# Fitting a helical minibinder to a flatworm exportin-2 protein

A tryptophan, with the largest side chain a protein can offer, lies among the leucines, valines and phenylalanines of the helical surface examined here. That surface belongs to an exportin-2 central domain-containing protein from Platyhelminthes, and the sequence may represent just one domain.

Target: MVIGANRISDASRLTTVLQCLLLVCKIFLSLNCQDLPEFFEDNMQDWMTFFRSLLQLNASTLNLTNGTNENNNATVLIEQIKSQICDNASLYASKYEPEFASYLPGFVTDVWEMLLGTSAQTKYDLLIGNAIGFLSCVISRPQHRYLFENPETLQKLCEKVILPNMHFRGK

The starting binder, 80 residues long: MTEAEKIEELAEKVDEAEELYEETKEEFDELMEEADDDDDDSEIARLEARELREIAVPLPFLRRQIEFRRRQVRRRRRRR

Every structure and every verdict on binding comes from computation, with nothing measured. Each variant carries swaps in the binder and is compared with the parent sequence, the best design up to that point. The first parent has no reliably modelled position on the target.

## A17F and L59W

Owing to A17F and L59W, the predicted complex weakens. Each helix gains a large aromatic side chain, but the binder's placement stays uncertain, so no contact explains the decline.

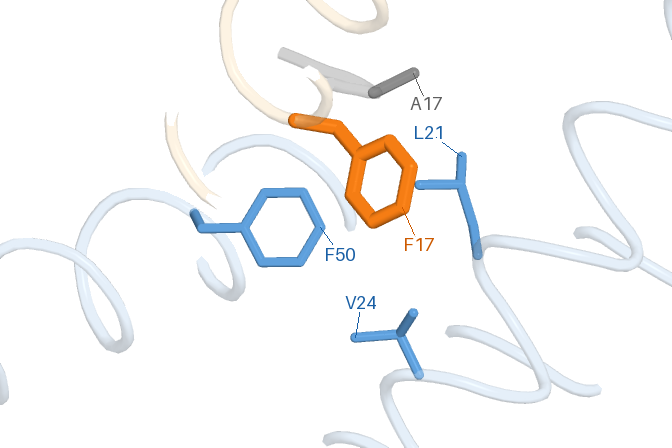
Binder swap A17F in an overlay near target L21, V24 and F50, with the old side chain gray, the new one orange and target residues blue. Each close-up shows one of several predicted models, with close polar atoms joined by dashes; the text goes by what most predictions agree on, which may be fewer bonds.

## K13I, Y21F and F61Y

With K13I, Y21F and F61Y in place, predicted binding falls. The first helix loses a charge and a hydroxyl, while the second gains a hydroxyl. The docking remains too doubtful to interpret.

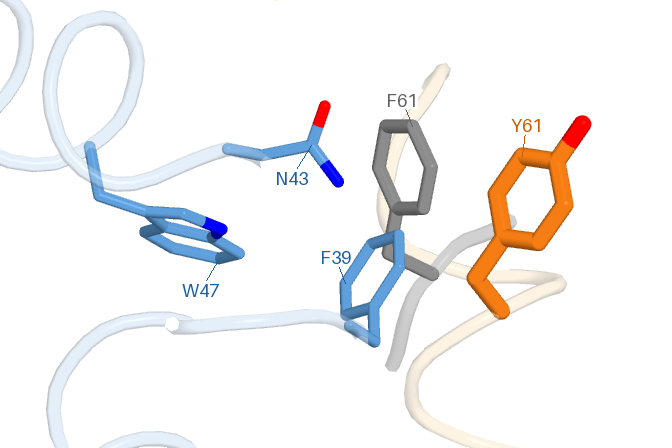
Binder swap F61Y beside target F39, N43 and W47.

## A17M and E48L

The binder bearing A17M and E48L is predicted to stick less well than the parent sequence. Adding hydrophobic surface to both helices yields no dependable interface.

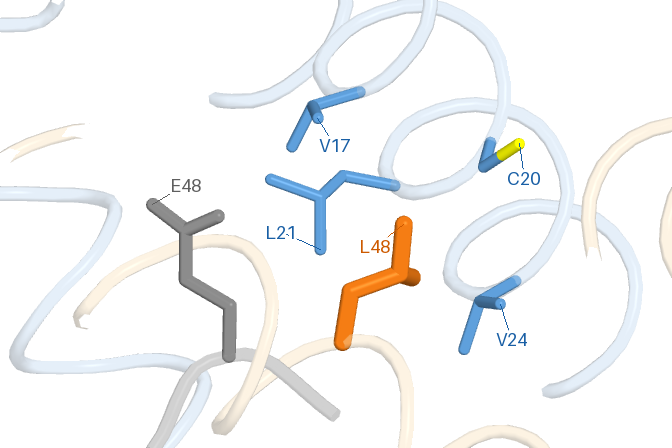
Binder swap E48L in an overlay near target V17, C20, L21 and V24.

## T24V and R64I

The modelled interaction between the target and the T24V/R64I variant is essentially unaffected. Branched hydrocarbons replace a polar side chain on each helix without settling the binder, and the parent is kept.

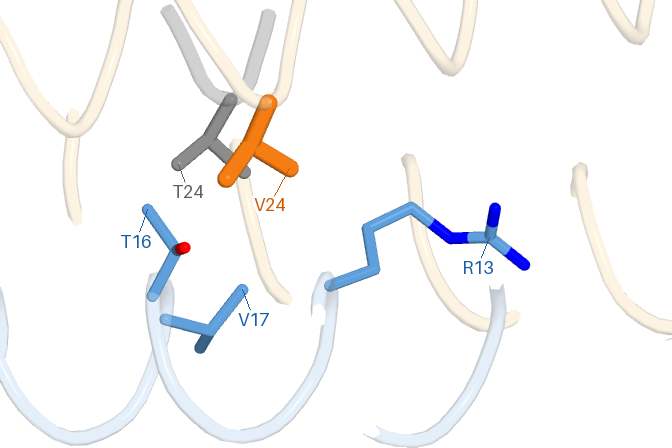
Binder swap T24V beside target R13, T16 and V17.

## E48V and R69H

Variant E48V/R69H behaves as a compromised binder in the prediction. The second helix gives up one acid and one strong base, and there are still no trustworthy contacts to explain the result.

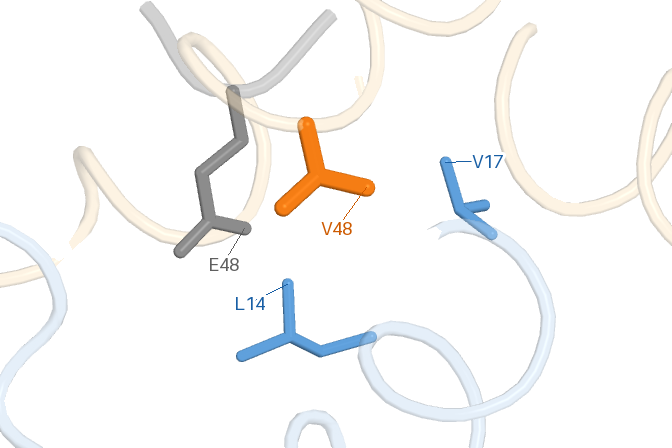
Binder swap E48V in an overlay near target L14 and V17.

## L59F and R69W

If L59F and R69W were made, binding would be expected to suffer. Two more aromatic rings on the second helix fail to anchor it.

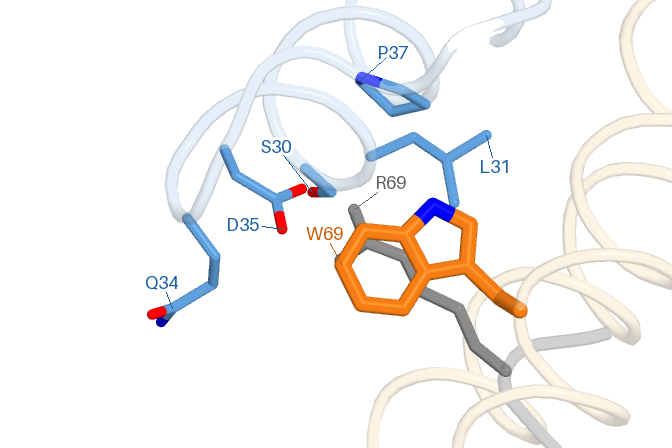
Binder swap R69W beside target S30, L31, Q34, D35 and P37.

## L20M, E51R and F61E

Owing to L20M, E51R and F61E, the computed complex weakens. These swaps make one side chain more flexible, reverse a charge and replace a ring with an acid. With the orientation unresolved, their effects cannot be separated.

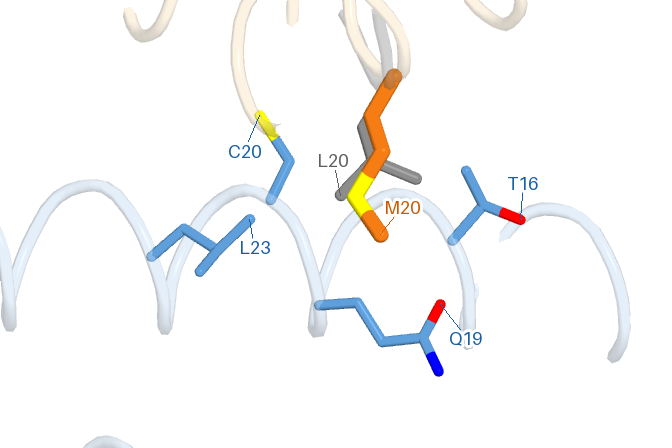
Binder swap L20M beside target T16, Q19, C20 and L23.

## L10M and E48T

With L10M and E48T in place, modelled binding falls. This is another decline involving loss of the binder's E48, although each has a companion swap and none has a credible docking.

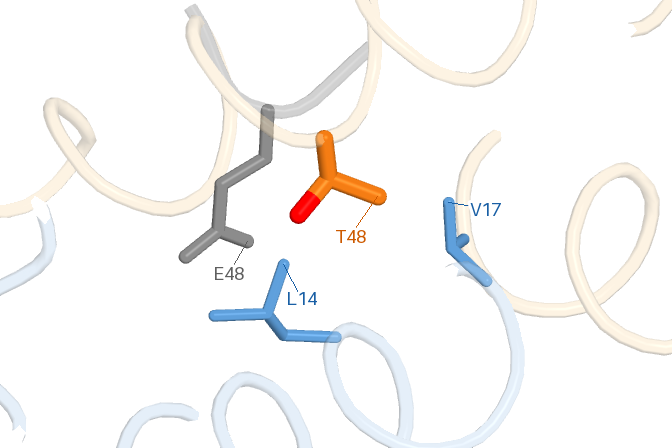
Binder swap E48T in an overlay near target L14 and V17.

## A17M, L20R and E27D

The binder bearing A17M, L20R and E27D is expected to hold the target less well than the parent. Its first helix gains bulk, a positive charge and a shorter acid, but no defined footing. The starting design remains the parent sequence.

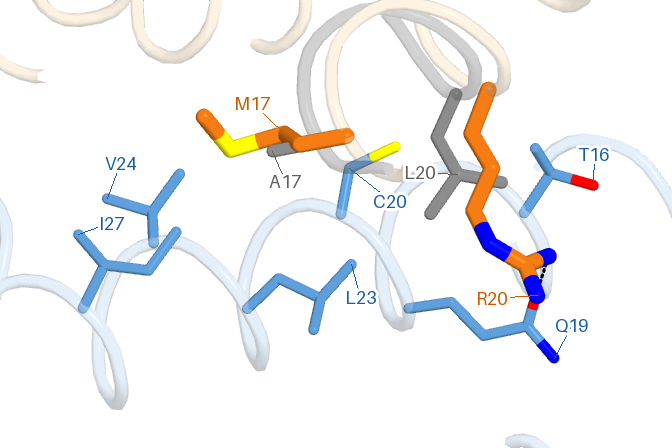
Binder swaps L20R and A17M beside target T16, Q19, C20, L23, V24 and I27.

## E54K and R69Q

The predicted interaction between the target and the E54K/R69Q variant benefits greatly, and this becomes the parent sequence. The binder now takes up a well-defined position.

On the second helix, the new K54 lies against target F50 and S53 and forms a hydrogen bond to that serine. Lysine suits such a spot because its methylene chain can cover an aromatic ring while its amino group reaches a hydroxyl. The binder's Q69 only grazes target L31. The contacts point toward K54, but removing the arginine may also help, and neither swap is tested alone.

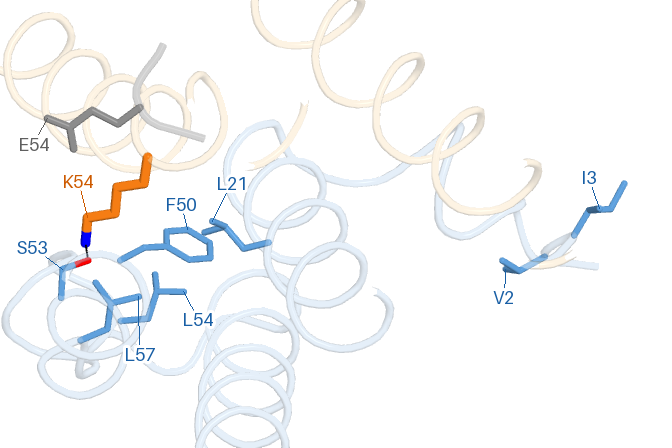
Binder swap E54K beside target L21, F50, S53, L54 and L57.

## E48S, L62T and I66T

Variant E48S/L62T/I66T behaves as a severely compromised binder in the model, and the defined docking is lost. In the parent's second helix, E48 forms a salt bridge with target R13 and rests on target L14. The binder's L62 nestles among target V24, I27, F40 and W47, while its I66 just brushes target L31.

Serine cannot supply the charge, and threonine is smaller and more polar than leucine. The changes at positions 48 and 62 are therefore the likelier causes.

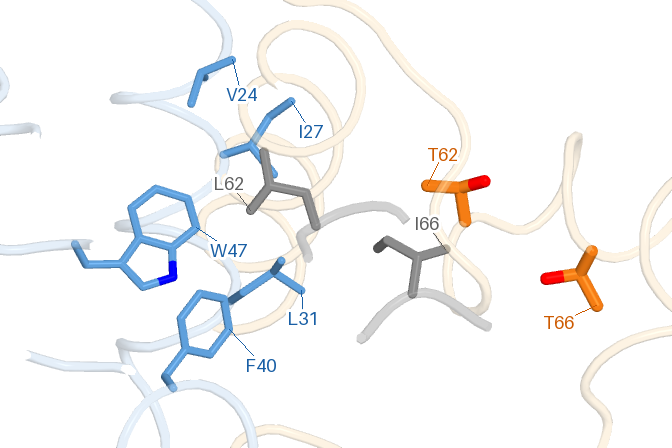
Binder swaps L62T and I66T in an overlay near target V24, I27, L31, F40 and W47.

## E16I, L20F and E27W

If E16I, L20F and E27W were made, predicted binding would be badly compromised. Along the parent's first helix, E16 meets target L23, L20 covers target T16 and C20, and E27 lightly touches target R13. The variant has no reliable placement. Crowding by two large rings, or loss of an acid near the arginine, could be responsible.

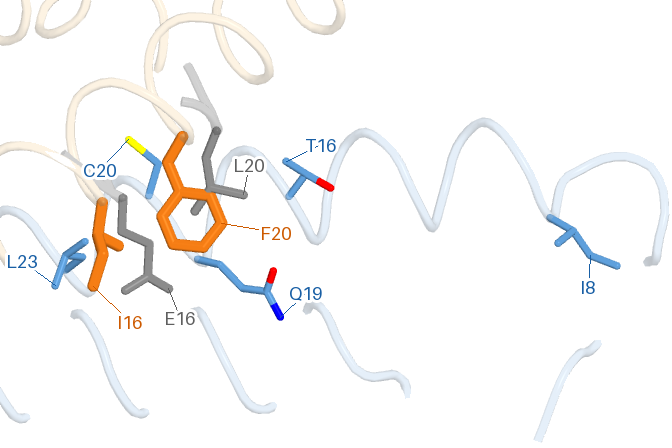
Binder swaps L20F and E16I beside target T16, Q19, C20 and L23.

## V14L, L20V and R64I

Owing to V14L, L20V and R64I, the modelled complex weakens, though it stays docked. The binder's L14 keeps valine's contact with target I27, and its I64 sits more firmly on target F39 than arginine does. Binder I55 and P58 also gain contacts with target V17 and V24, respectively.

The shorter V20, however, retains target C20 and loses target T16. That loss may contribute, and the added contacts elsewhere bring no net benefit.

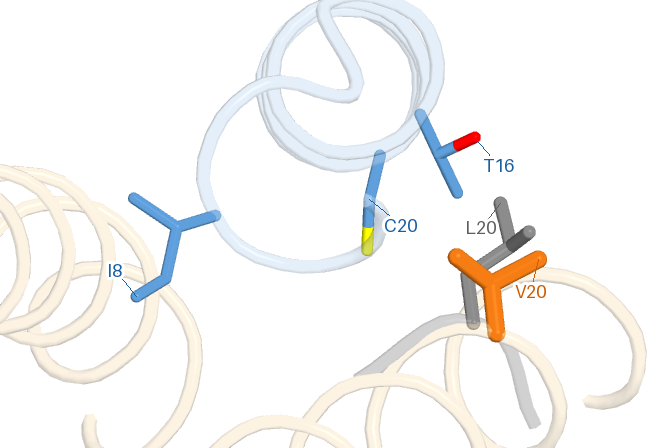
Binder swap L20V beside target I8, T16 and C20.

## K13Q and L20F

With K13Q and L20F in place, computed binding falls. Like the residues they replace, binder Q13 touches target L23 and I27, and binder F20 touches target T16 and C20. Binder P58 again reaches target V24, so the contacts do not explain the decline.

Phenylalanine at position 20 is evidently compatible with docking. This suggests that E16I or E27W contributes to the larger loss seen earlier.

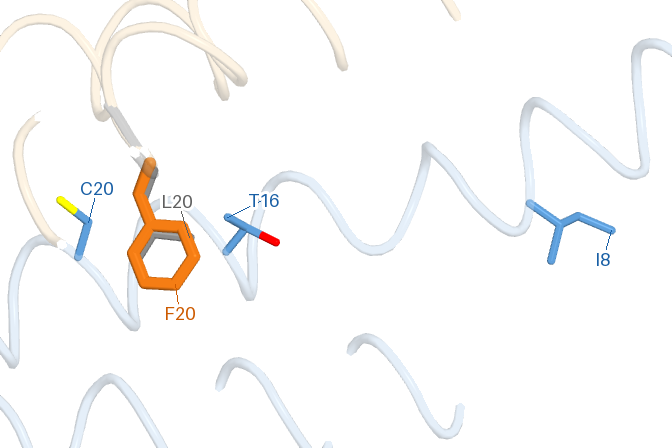
Binder swap L20F beside target I8, T16 and C20.

## E51D, K54E and F61W

The binder bearing E51D, K54E and F61W is predicted to stick far worse than the parent sequence. In the parent, E51 contacts target L62, K54 engages target F50 and S53, and F61 leans on target N43. The variant can no longer be placed with confidence.

Restoring glutamate at position 54 removes the side chain that donates a hydrogen bond, which supports a role for lysine. The shortened acid and enlarged ring may share the blame.

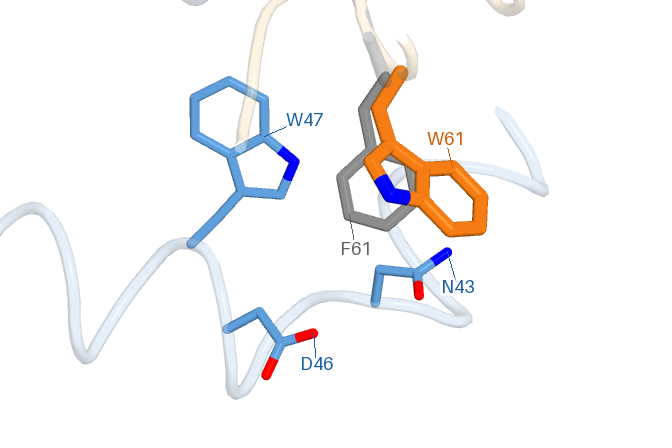
Binder swap F61W in an overlay near target N43, D46 and W47.

## M32L, L52H and Q65E

The computed interaction between the target and the M32L/L52H/Q65E variant benefits greatly, and all three swaps pass into the parent sequence. Binder position 32 makes no lasting target contact before or after, and H52 lies against target V17 just as leucine does. Binder E65 keeps glutamine's contacts with target L31, P37 and F40 but releases target F39.

Elsewhere, binder T24 gains target T16, binder P58 gains target V24 and binder F61 gains target D46, while binder L62 loses target F40. A subtle reseating of both helices may underlie the gain, but the contacts single out no swap.

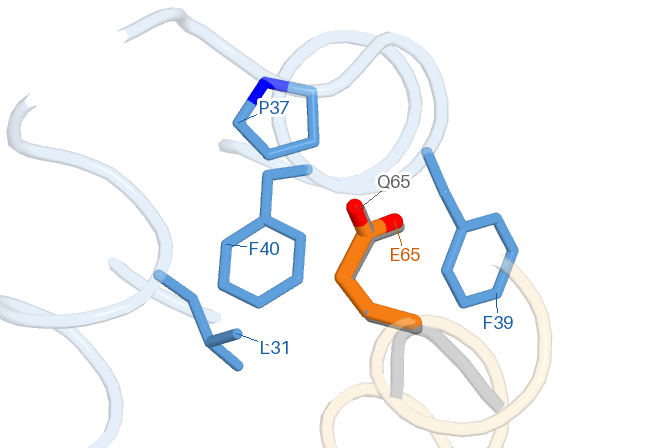
Binder swap Q65E beside target L31, P37, F39 and F40.

## L10T, E48K and E65S

Variant L10T/E48K/E65S behaves as a much poorer binder in the prediction, though it remains docked. Binder T10 keeps target L31 but loses target S30. Binder K48 still touches target L14, but trades the salt bridge with target R13 for one with target D10. Binder S65 merely skims target L31, F39 and F40, and loses target P37.

The binder also picks up contacts with target Q19, N63 and F40, while its K13, L31 and F61 lose target L23, R13 and D46, respectively. Shorter side chains and a reversed charge probably shift the fit, and the replacement salt bridge does not rescue it.

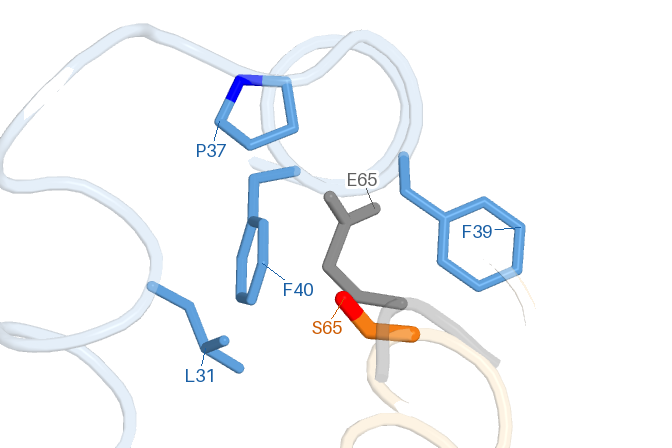
Binder swap E65S beside target L31, P37, F39 and F40.

## L20A, L62Q and E65R

If L20A, L62Q and E65R were made, binding would be expected to deteriorate sharply. The docking becomes uncertain again. Alanine offers little to cover target T16 and C20, and glutamine brings a polar amide to leucine's place among target V24, I27 and W47. Arginine reverses the charge beside target L31, P37 and F40. Any of these changes could contribute.

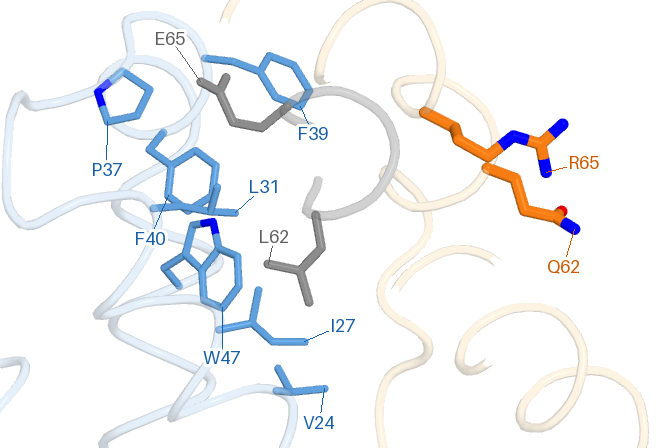
Binder swaps L62Q and E65R in an overlay near target V24, I27, L31, P37, F40 and W47.

## What the target asks of a binder

The best design carries M32L, L52H, E54K, Q65E and R69Q. Its interface is confidently modelled, and its predicted binding is far better than that of the starting design.

Final sequence: MTEAEKIEELAEKVDEAEELYEETKEEFDELLEEADDDDDDSEIARLEAREHRKIAVPLPFLRREIEFQRRQVRRRRRRR

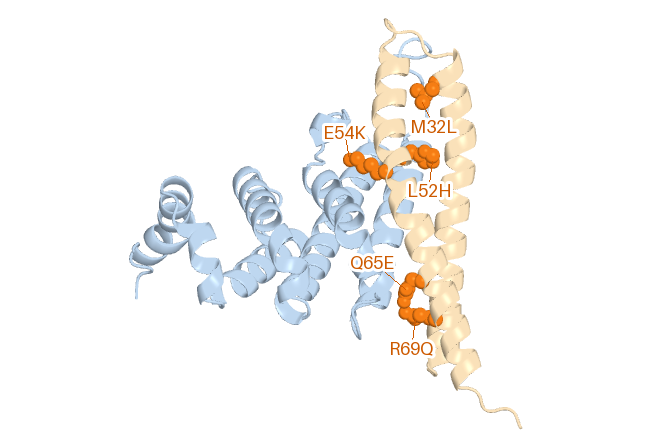
The whole final complex, with the target pale blue, the binder pale orange and side chains that differ from the start as orange spheres.

The predictions favor a hydrophobic center on the binder's second helix. There, I55 meets target C20 and L21, while P58, F61 and L62 gather around target W47. On the first helix, leucine at position 10 covers target S30 and L31, and leucine at position 20 covers target T16 and C20.

Around this center, the models favor long, charged side chains: lysine at binder position 54 for target F50 and S53, glutamates at 27 and 48 for salt bridges with target R13, and glutamate at 65 across target L31, P37 and F40.

They disfavor polar replacements for binder L62, loss of the acids facing target R13, a return to glutamate at 54, and serine or arginine at 65. Resizing binder L20 or adding aromatic bulk also accompanies poorer predictions. Because every variant combines swaps, each of these preferences is an inference.